Q: How does an antibody grip a mostly helical surface that mixes tyrosines and aliphatic side chains with arginines and exposed loop backbone? The target is a MerR family transcriptional regulator from Gammaproteobacteria.

Target sequence: MYTVSQLAQRFQLSRTTLLYYEREGLLLPALRADNGYRWYGEAEVKRLEKIVSYRAYGMSVANILNLLNDTTPRCKRIY

Starting antibody Fv: VH: QVQLVQSGAEVKKPGASVKVSCKASGYTSTDNFINWVRQAPGQGLEWMGLIIPRNGLTNYAQKLQGRVTMTTDTSTSTAYMELRSLRSDDTAVYYCARVDIKLKEIYWGQGTLVTVSS VL: DIQMTQSPSSLSASVGDRVTITCKASQNVLEWLGWYQQKPGKAPKRLIYSASKLDSGVPSRFSGSGSGTEFTLTISNLQPEDFATYYCQQVEGYTNTFGQGTKLEIK

Predicted starting complex, target first:
């Protein structure tokens, strides 16, 4: 499990980018802890790998979301 | 080895349309999309738009919205760009660039010169 | 569309020099910026993606930096084959826009 900062560091992305992806529904955390921390598991890591590949080649967030909508998970319960 | 071959040069009059083709040969994955980029003589690169073959989604440059249509034919691995209501400032070399996400490669066609003259 | 402004429009340099090219975006593009090289009569080639990541096969003398609205391409130890035109391209927005280009000439 990764925090948002650990996931950002692994992918050489900004925390702002990951929070933006959450707001757009592109990448949701696996869960949110009671203290407000976001936690990301291996499924989220694999999804982010795909997202980063599409982004690096010029596909917009909206296009990626549309491509992934059939398999986009519902927003996970926060506790 | 993936190669992109574009259709030949065209000369058009103002008000006409042009349709440039871009055929891929060799292995390509289904996880790809095609950009179209043009370059007027002595000028810089201009992004025209993209098309995603899997779902047909397109994004067009704002200045070209309404005049451009991008399509694909997956059975022939061919992409098309049609530009309508041509003007003299549409004179350019038109490039296709196929992005293969799995192979992490960008393949470019050889370019197609379109000349619009009155 | 997001406007991209490069500076300088052209520059002259010698083999072995270090040169810097700047690109400014009209709005925040985060890290989603690439740098391309184009030689006369040839299609462009991408050098840098995601602001600072080196594309496959690109020499390490090329580097990119920046985020948000201001980005730089740096070429160290300039080689004869580096004399070309360079373009930034933002890929954050719905559309992808190029800068106007920077022509790097031999002094």
């Amino acid at each position: 499990m990764y925090t948002v900062s650990q996931l950002a560091q692994r992918f050489q992305l900004s925390r702002t980018t990951l929070l933006y992806y959450e707001r757009e529904g592109l990448l949701l955390p696996a869960l949110r802890a009671d203290n407000g921390y976001r936690w990301y598991g291996e499924a989220e890591v694999k999804r982010l790998e795909k997202i980063v590949s599409y982004r690096a080649y010029g596909m917009s967030v909206a296009n990626i979301l549309n491509l992934l909508n059939d398999t986009t998970p519902r927003c996970k319960r926060i506790y | 080895q993936v190669q992109l071959v574009q259709s030949g040069a065209e000369v058009k009059k103002p008000g006409a349309s042009v349709k440039v083709s871009c055929k891929a040969s060799g292995y390509t994955s289904t996880d790809n999309f095609i950009n179209w980029v043009r370059q007027a003589p002595g000028q810089g690169l201009e992004w025209m738009g993209l098309i995603i073959p899997r779902n047909g989604l397109t994004n067009y440059a704002q200045k070209l919205q309404g005049r451009v249509t991008m399509t694909t034919d997956t059975s022939t691995s061919t992409a098309y760009m049609e530009l309508r209501s041509l003007r003299s400032d549409d004179t350019a070399v038109y490039y296709c660039a196929r992005v293969d996400i799995k192979l992490k490669e960008i393949y470019w066609g050889q370019g197609t010169l379109v000349t619009v003259s009155s | 569309d997001i406007q991209m402004t490069q500076s300088p429009s052209s520059l002259s340099a010698s083999v072995g020099d270090r040169v810097t090219i700047t690109c400014k975006a009209s709005q925040n593009v985060l890290e989603w910026l690439g740098w391309y090289q184009q030689k006369p009569g040839k299609a462009p080639k991408r050098l840098i993606y995601s602001a600072s990541k080196l594309d496959s096969g690109v020499p390490s003398r090329f580097s990119g930096s920046g985020s948000g609205t201001e980005f730089t391409l740096t070429i160290s130890n300039l080689q004869p084959e580096d004399f070309a035109t360079y373009y930034c391209q933002q890929v954050e927005g719905y559309t992808n826009t190029f800068g106007q280009g920077t022509k790097l000439e031999i002094k």

A: It has to cover the greasy parts while giving buried polar groups a partner. All structures and binding changes here are computed, not measured. Binder residues are marked VH or VL, numbered sequentially along each chain, and unmarked residues are the target's. Each candidate is compared with the reference, the best design so far.

Q: VH Asn59 hydrogen bonds to Asn63. What does VH N59F do?

A: Predicted binding is much weaker, and no reliable pose emerges. Phenylalanine cannot make that bond and may be too bulky here.

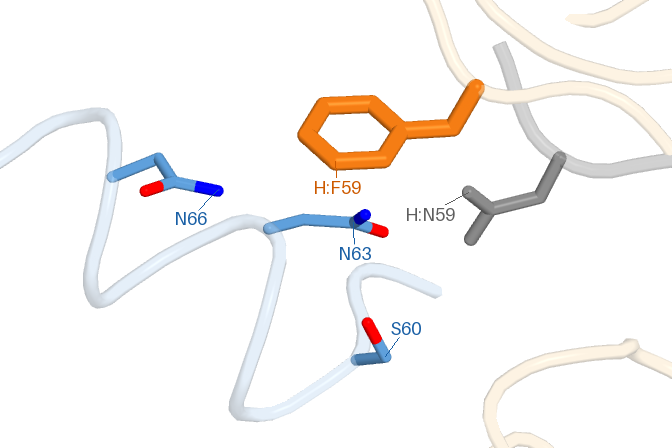
VH N59F near target Ser60, Asn63 and Asn66, with the old side chain gray, the new one orange and target residues blue. Only one of the repeated predictions is pictured each time, with dashes for its possible hydrogen bonds; a bond that most other predictions lack is treated as absent in the text.

Q: VL Val91 lies against Gly58, and its backbone hydrogen bonds to Arg55. What about VL V91Q?

A: Predicted affinity is essentially unchanged. Glutamine keeps both contacts, and its amide finds no new partner.

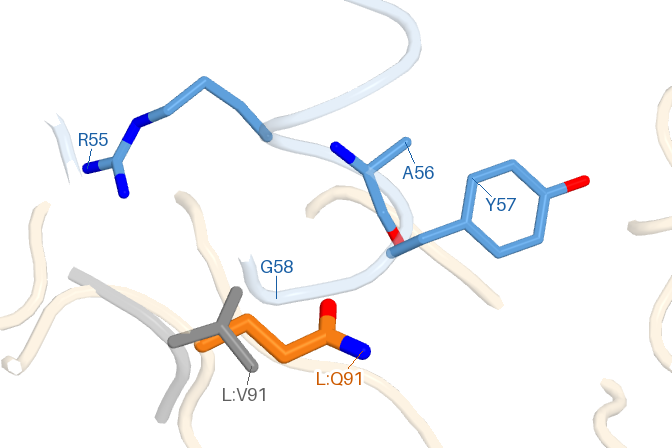
VL V91Q beside target Arg55, Ala56, Tyr57 and Gly58.

Q: VL Asn96 touches Gly58 and hydrogen bonds to its backbone. How does VL N96S fare?

A: It is predicted to bind worse, with an uncertain pose. Serine may be too short to reach that backbone.

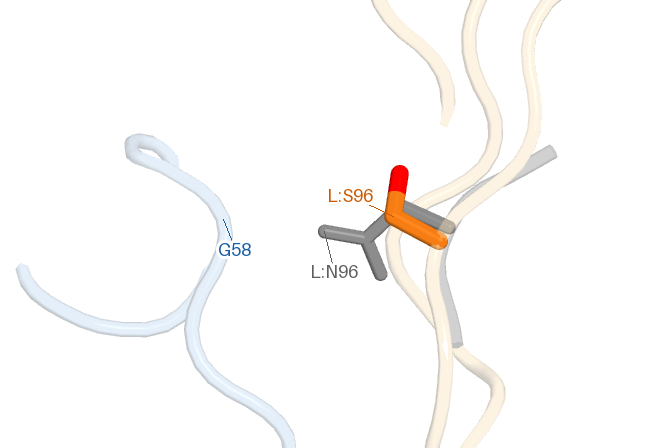
VL N96S beside target Gly58.

Q: And VL N96F, replacing the same Gly58 partner with a ring?

A: The modelled interaction gets much weaker, without a settled pose. Taken with serine, this suggests the spot suits a modest polar side chain with asparagine's reach.

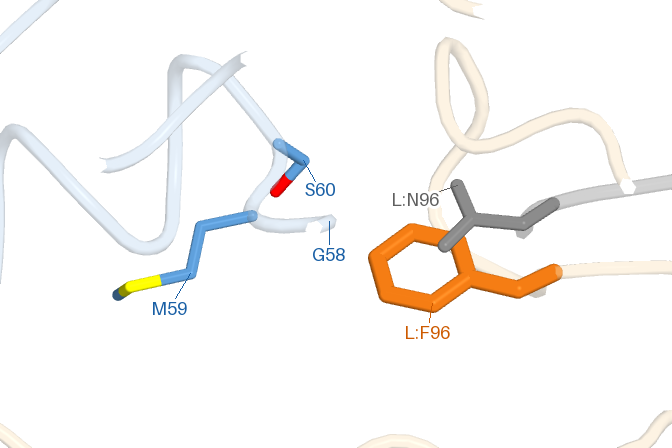
VL N96F near target Gly58, Met59 and Ser60.

Q: VH Val99 rests against Tyr57. What happens with VH V99T?

A: It is predicted to weaken binding greatly, and the pose is unreliable. Threonine has nearly valine's shape, so the likely cost is a hydroxyl in a nonpolar contact.

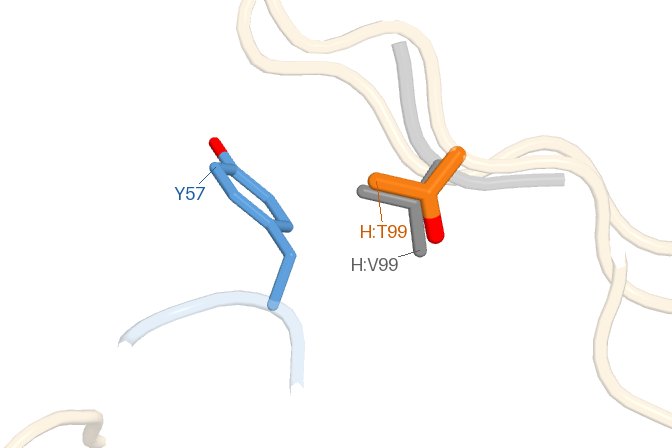
VH V99T beside target Tyr57.

Q: What does VL V91I do to the residue that meets Arg55 and Gly58?

A: Predicted affinity is lower, with no dependable pose. Since the longer glutamine is tolerated, the trouble may be added bulk on a side chain that branches near the backbone.

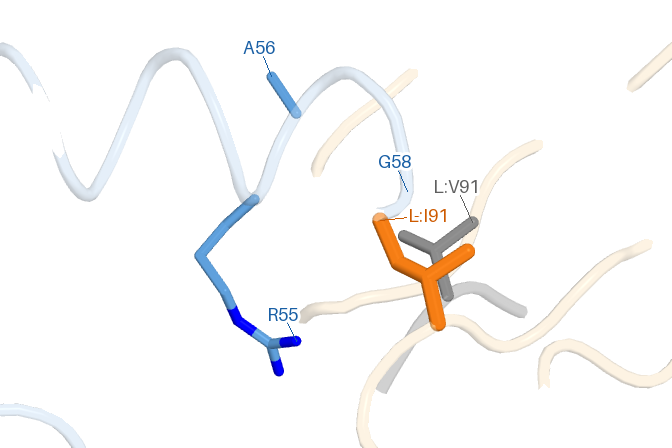
VL V91I near target Arg55, Ala56 and Gly58.

Q: One candidate combines VH D31E, VH L50I, VL S50R and VL G93L. VH Asp31 touches and hydrogen bonds to Tyr54. VH Leu50 only grazes Gly58 and Asn63, as VL Ser50 does Ala56 and VL Gly93 does Ser60. What is the result?

A: The candidate is predicted to bind worse. Its pose is uncertain, and no single edit can be blamed.

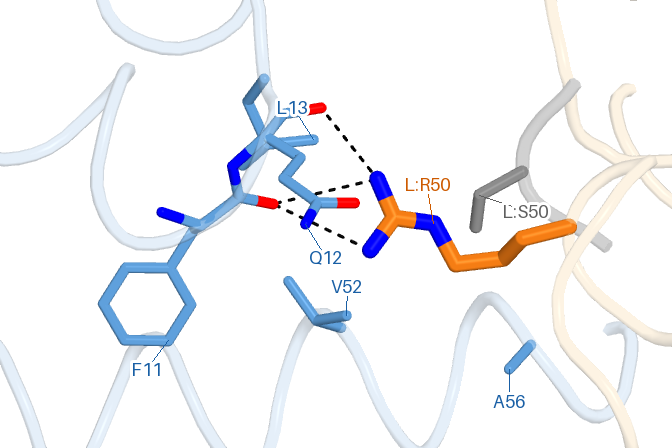
VL S50R near target Phe11, Gln12, Leu13, Val52 and Ala56.

Q: VL Leu30 brushes Thr16, Thr17 and Tyr20. What about VL L30E?

A: Predicted binding is weaker, and the complex is not placed with confidence. Perhaps a carboxylate here sheds water without gaining a partner.

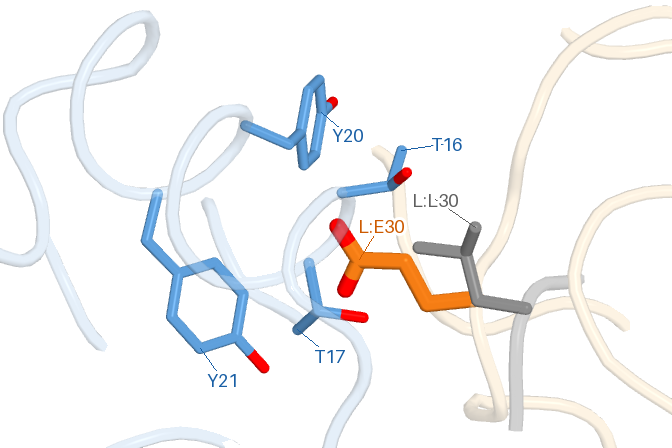
VL L30E near target Thr16, Thr17, Tyr20 and Tyr21.

Q: Consider VH I101V with VL E31I, K53V and E92G. VH Ile101 contacts Ser53, Tyr54 and Tyr57. VL Glu31 touches Leu13 and hydrogen bonds to Thr17 and the Ser14 backbone. VL Lys53 touches Gln12 and bonds to the Phe11 backbone, while VL Glu92 forms a salt bridge with Arg55. How do they fare together?

A: Predicted binding stays about level. VH Val101 loses Tyr57, VL Ile31 keeps only Leu13, and VL Val53 has no lasting contact. VL Gly92 makes a backbone hydrogen bond to Arg55 in place of the salt bridge. The lost polar contacts may be worth little, though the edits could offset one another.

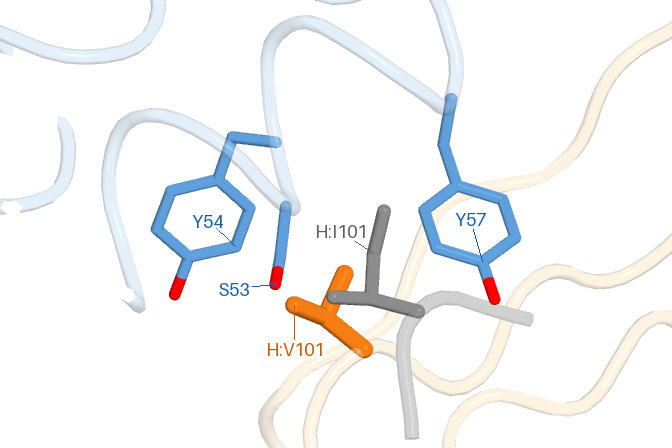
VH I101V beside target Ser53, Tyr54 and Tyr57.

Q: What about VL L30Y with VL V91L? VL Leu30 skims Thr16, Thr17 and Tyr20, and VL Val91 meets Arg55 and Gly58.

A: The pair is predicted to strengthen binding and becomes the reference. VL Tyr30 lies against Tyr20, while VL Leu91 keeps Gly58 but loses the backbone bond to Arg55. VL Trp32 gains a hydrogen bond to Tyr21 and VL Glu92 one to Tyr20, though VH Ile52 loses Leu67. The ring-to-ring contact plausibly helps, but neither edit is tested alone.

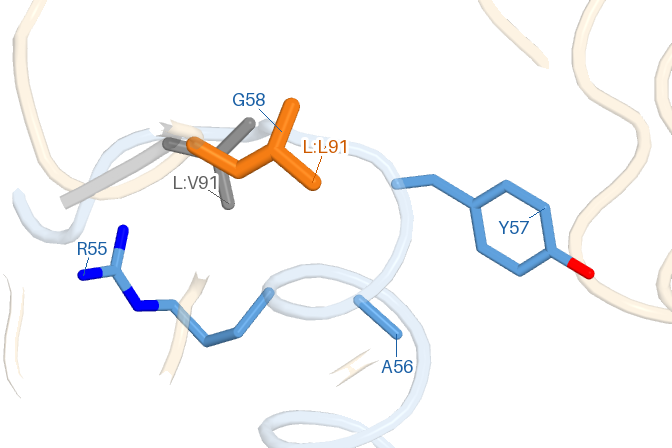
VL V91L near target Arg55, Ala56, Tyr57 and Gly58.

Q: VH Leu57 rests on Asn66, and VL Ser50 hardly reaches Ala56. What follows from VH L57P with VL S50E?

A: Predicted affinity drops, and the pose is in doubt. Proline could distort its loop, or glutamate could sit poorly by nonpolar Ala56.

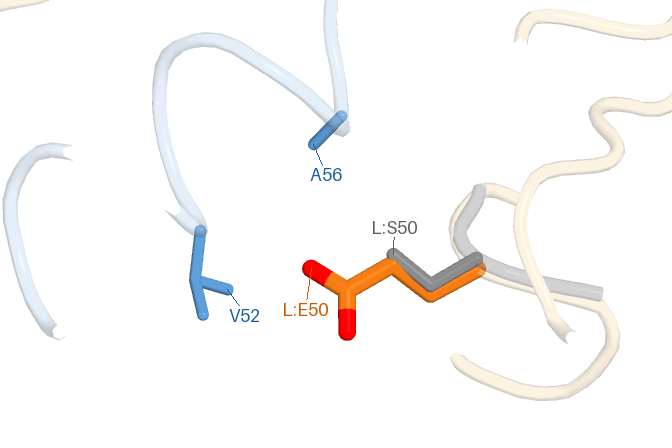
VL S50E near target Val52 and Ala56.

Q: Take VL W32E, S50Y and Y94K together. VL Trp32 covers Leu13, Val52, Arg55 and Ala56 and hydrogen bonds to Tyr21. VL Ser50 and VL Tyr94 only graze Ala56 and Ser60, respectively. What happens?

A: The modelled interaction gets stronger, and all three are carried forward. VL Tyr50 takes over the tryptophan's contacts, including the bond to Tyr21. VL Glu32 touches and bonds to Tyr21 and forms a salt bridge with Arg55, while VL Lys94 stays marginal. VL Tyr30 gains Thr16 and a hydrogen bond to Arg23, and VH Ile52 regains Leu67. VL Glu92 loses its salt bridge, VL Glu31 its Leu13 contact, and VL Asn96 its bond to Gly58. Supplying the ring from another loop seems to free room for an acid beside Arg55, though the edits share the credit.

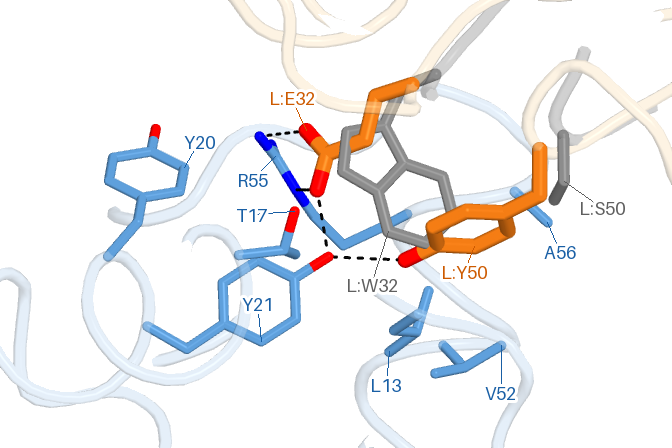
VL W32E and VL S50Y among target Leu13, Thr17, Tyr20, Tyr21, Val52, Arg55 and Ala56.

Q: VL Glu92 now touches and hydrogen bonds to Tyr20, and its backbone bonds to Arg55. What does VL E92N do?

A: It is predicted to bind better and becomes the reference. Asparagine keeps both hydrogen bonds, and VL Asn96 recovers its bond to the Gly58 backbone. With VL Glu32 pairing with Arg55, a second acid is probably an unnecessary burden.

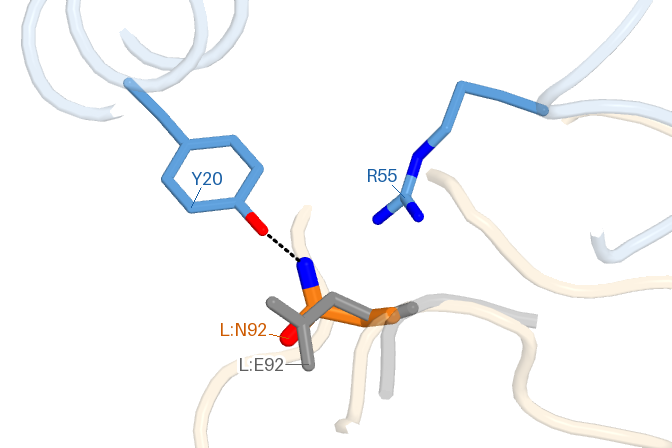
VL E92N beside target Tyr20 and Arg55.

Q: What about VH F33L, L50Y and I52F with VL L91V? VH Phe33 contacts Tyr57 and Met59, and VH Leu50 skims Gly58, Met59 and Asn63. VH Ile52 meets Met59 and Asn63, and VL Leu91 touches Gly58.

A: Predicted affinity is higher, making this the reference. VH Tyr50 lies against Met59 and hydrogen bonds to Asn63 and to both the side chain and backbone of Ser60. VH Phe52 spans Tyr54, Met59 and Leu67, VH Leu33 keeps only Tyr57, and VL Val91 keeps Gly58. The VH Thr58 backbone gains a bond to Asn63. VH Arg54 loses Leu67, while VH Ile101 loses its contact with Tyr57 and VL Arg46 its bond to that residue. The new rings likely fill the space around Met59 more fully, although neither is isolated.

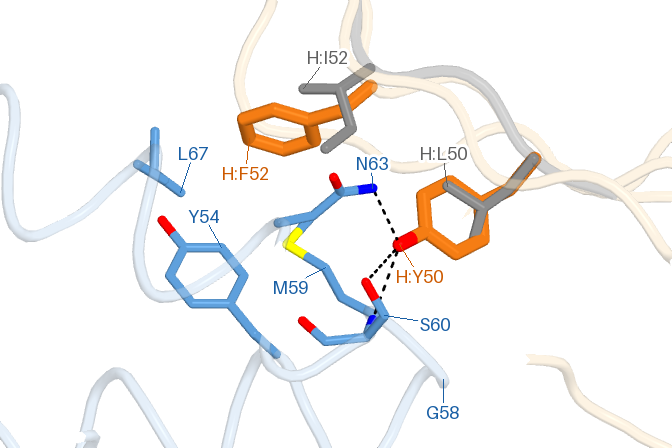
VH I52F and VH L50Y among target Tyr54, Gly58, Met59, Ser60, Asn63 and Leu67.

Q: VH Leu33 touches Tyr57. What does the reversal VH L33F do?

A: Predicted binding is about the same, so the reference stays. VH Phe33 adds Met59 and VH Tyr50 adds contact with Asn63, but VH Phe52 loses Tyr54. Either hydrophobic residue appears to serve.

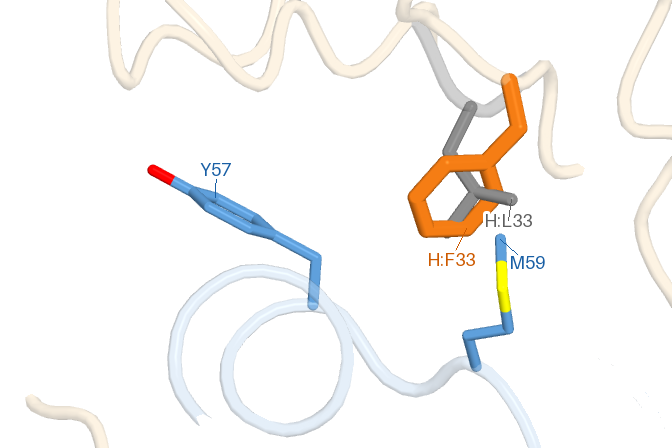
VH L33F beside target Tyr57 and Met59.

Q: Which design is best overall?

A: The one carrying VH F33L, L50Y and I52F with VL L30Y, W32E, S50Y, E92N and Y94K. It is predicted to bind far better than the start, with a confidently modelled interface.

Final sequences: VH: QVQLVQSGAEVKKPGASVKVSCKASGYTSTDNLINWVRQAPGQGLEWMGYIFPRNGLTNYAQKLQGRVTMTTDTSTSTAYMELRSLRSDDTAVYYCARVDIKLKEIYWGQGTLVTVSS VL: DIQMTQSPSSLSASVGDRVTITCKASQNVYEELGWYQQKPGKAPKRLIYYASKLDSGVPSRFSGSGSGTEFTLTISNLQPEDFATYYCQQVNGKTNTFGQGTKLEIK

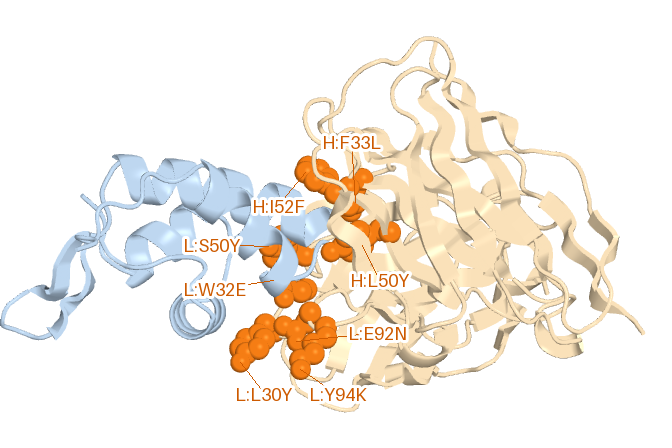
The final complex, with the target pale blue, the binder pale orange and side chains that differ from the start as orange spheres.

Q: What does this target want from a binder?

A: The predictions favor nonpolar side chains around Tyr57, from VH positions 33, 99 and 106. They favor rings at VH 50 and 52 around Met59, at VL 30 against Tyr20, and at VL 50 over Leu13, Val52 and Ala56, though these all arrive with other edits. Polar groups do best with definite partners: VL Glu32 with Arg55, VL Asn92 with Tyr20, VL Asn96 with the Gly58 backbone, and VH Tyr50 with Ser60 and Asn63.

They disfavor threonine at VH 99, phenylalanine at VH 59, serine or phenylalanine at VL 96, isoleucine at VL 91 and glutamate at VL 30. Charged residues at VL 50 are also suspect, but appear only in combinations.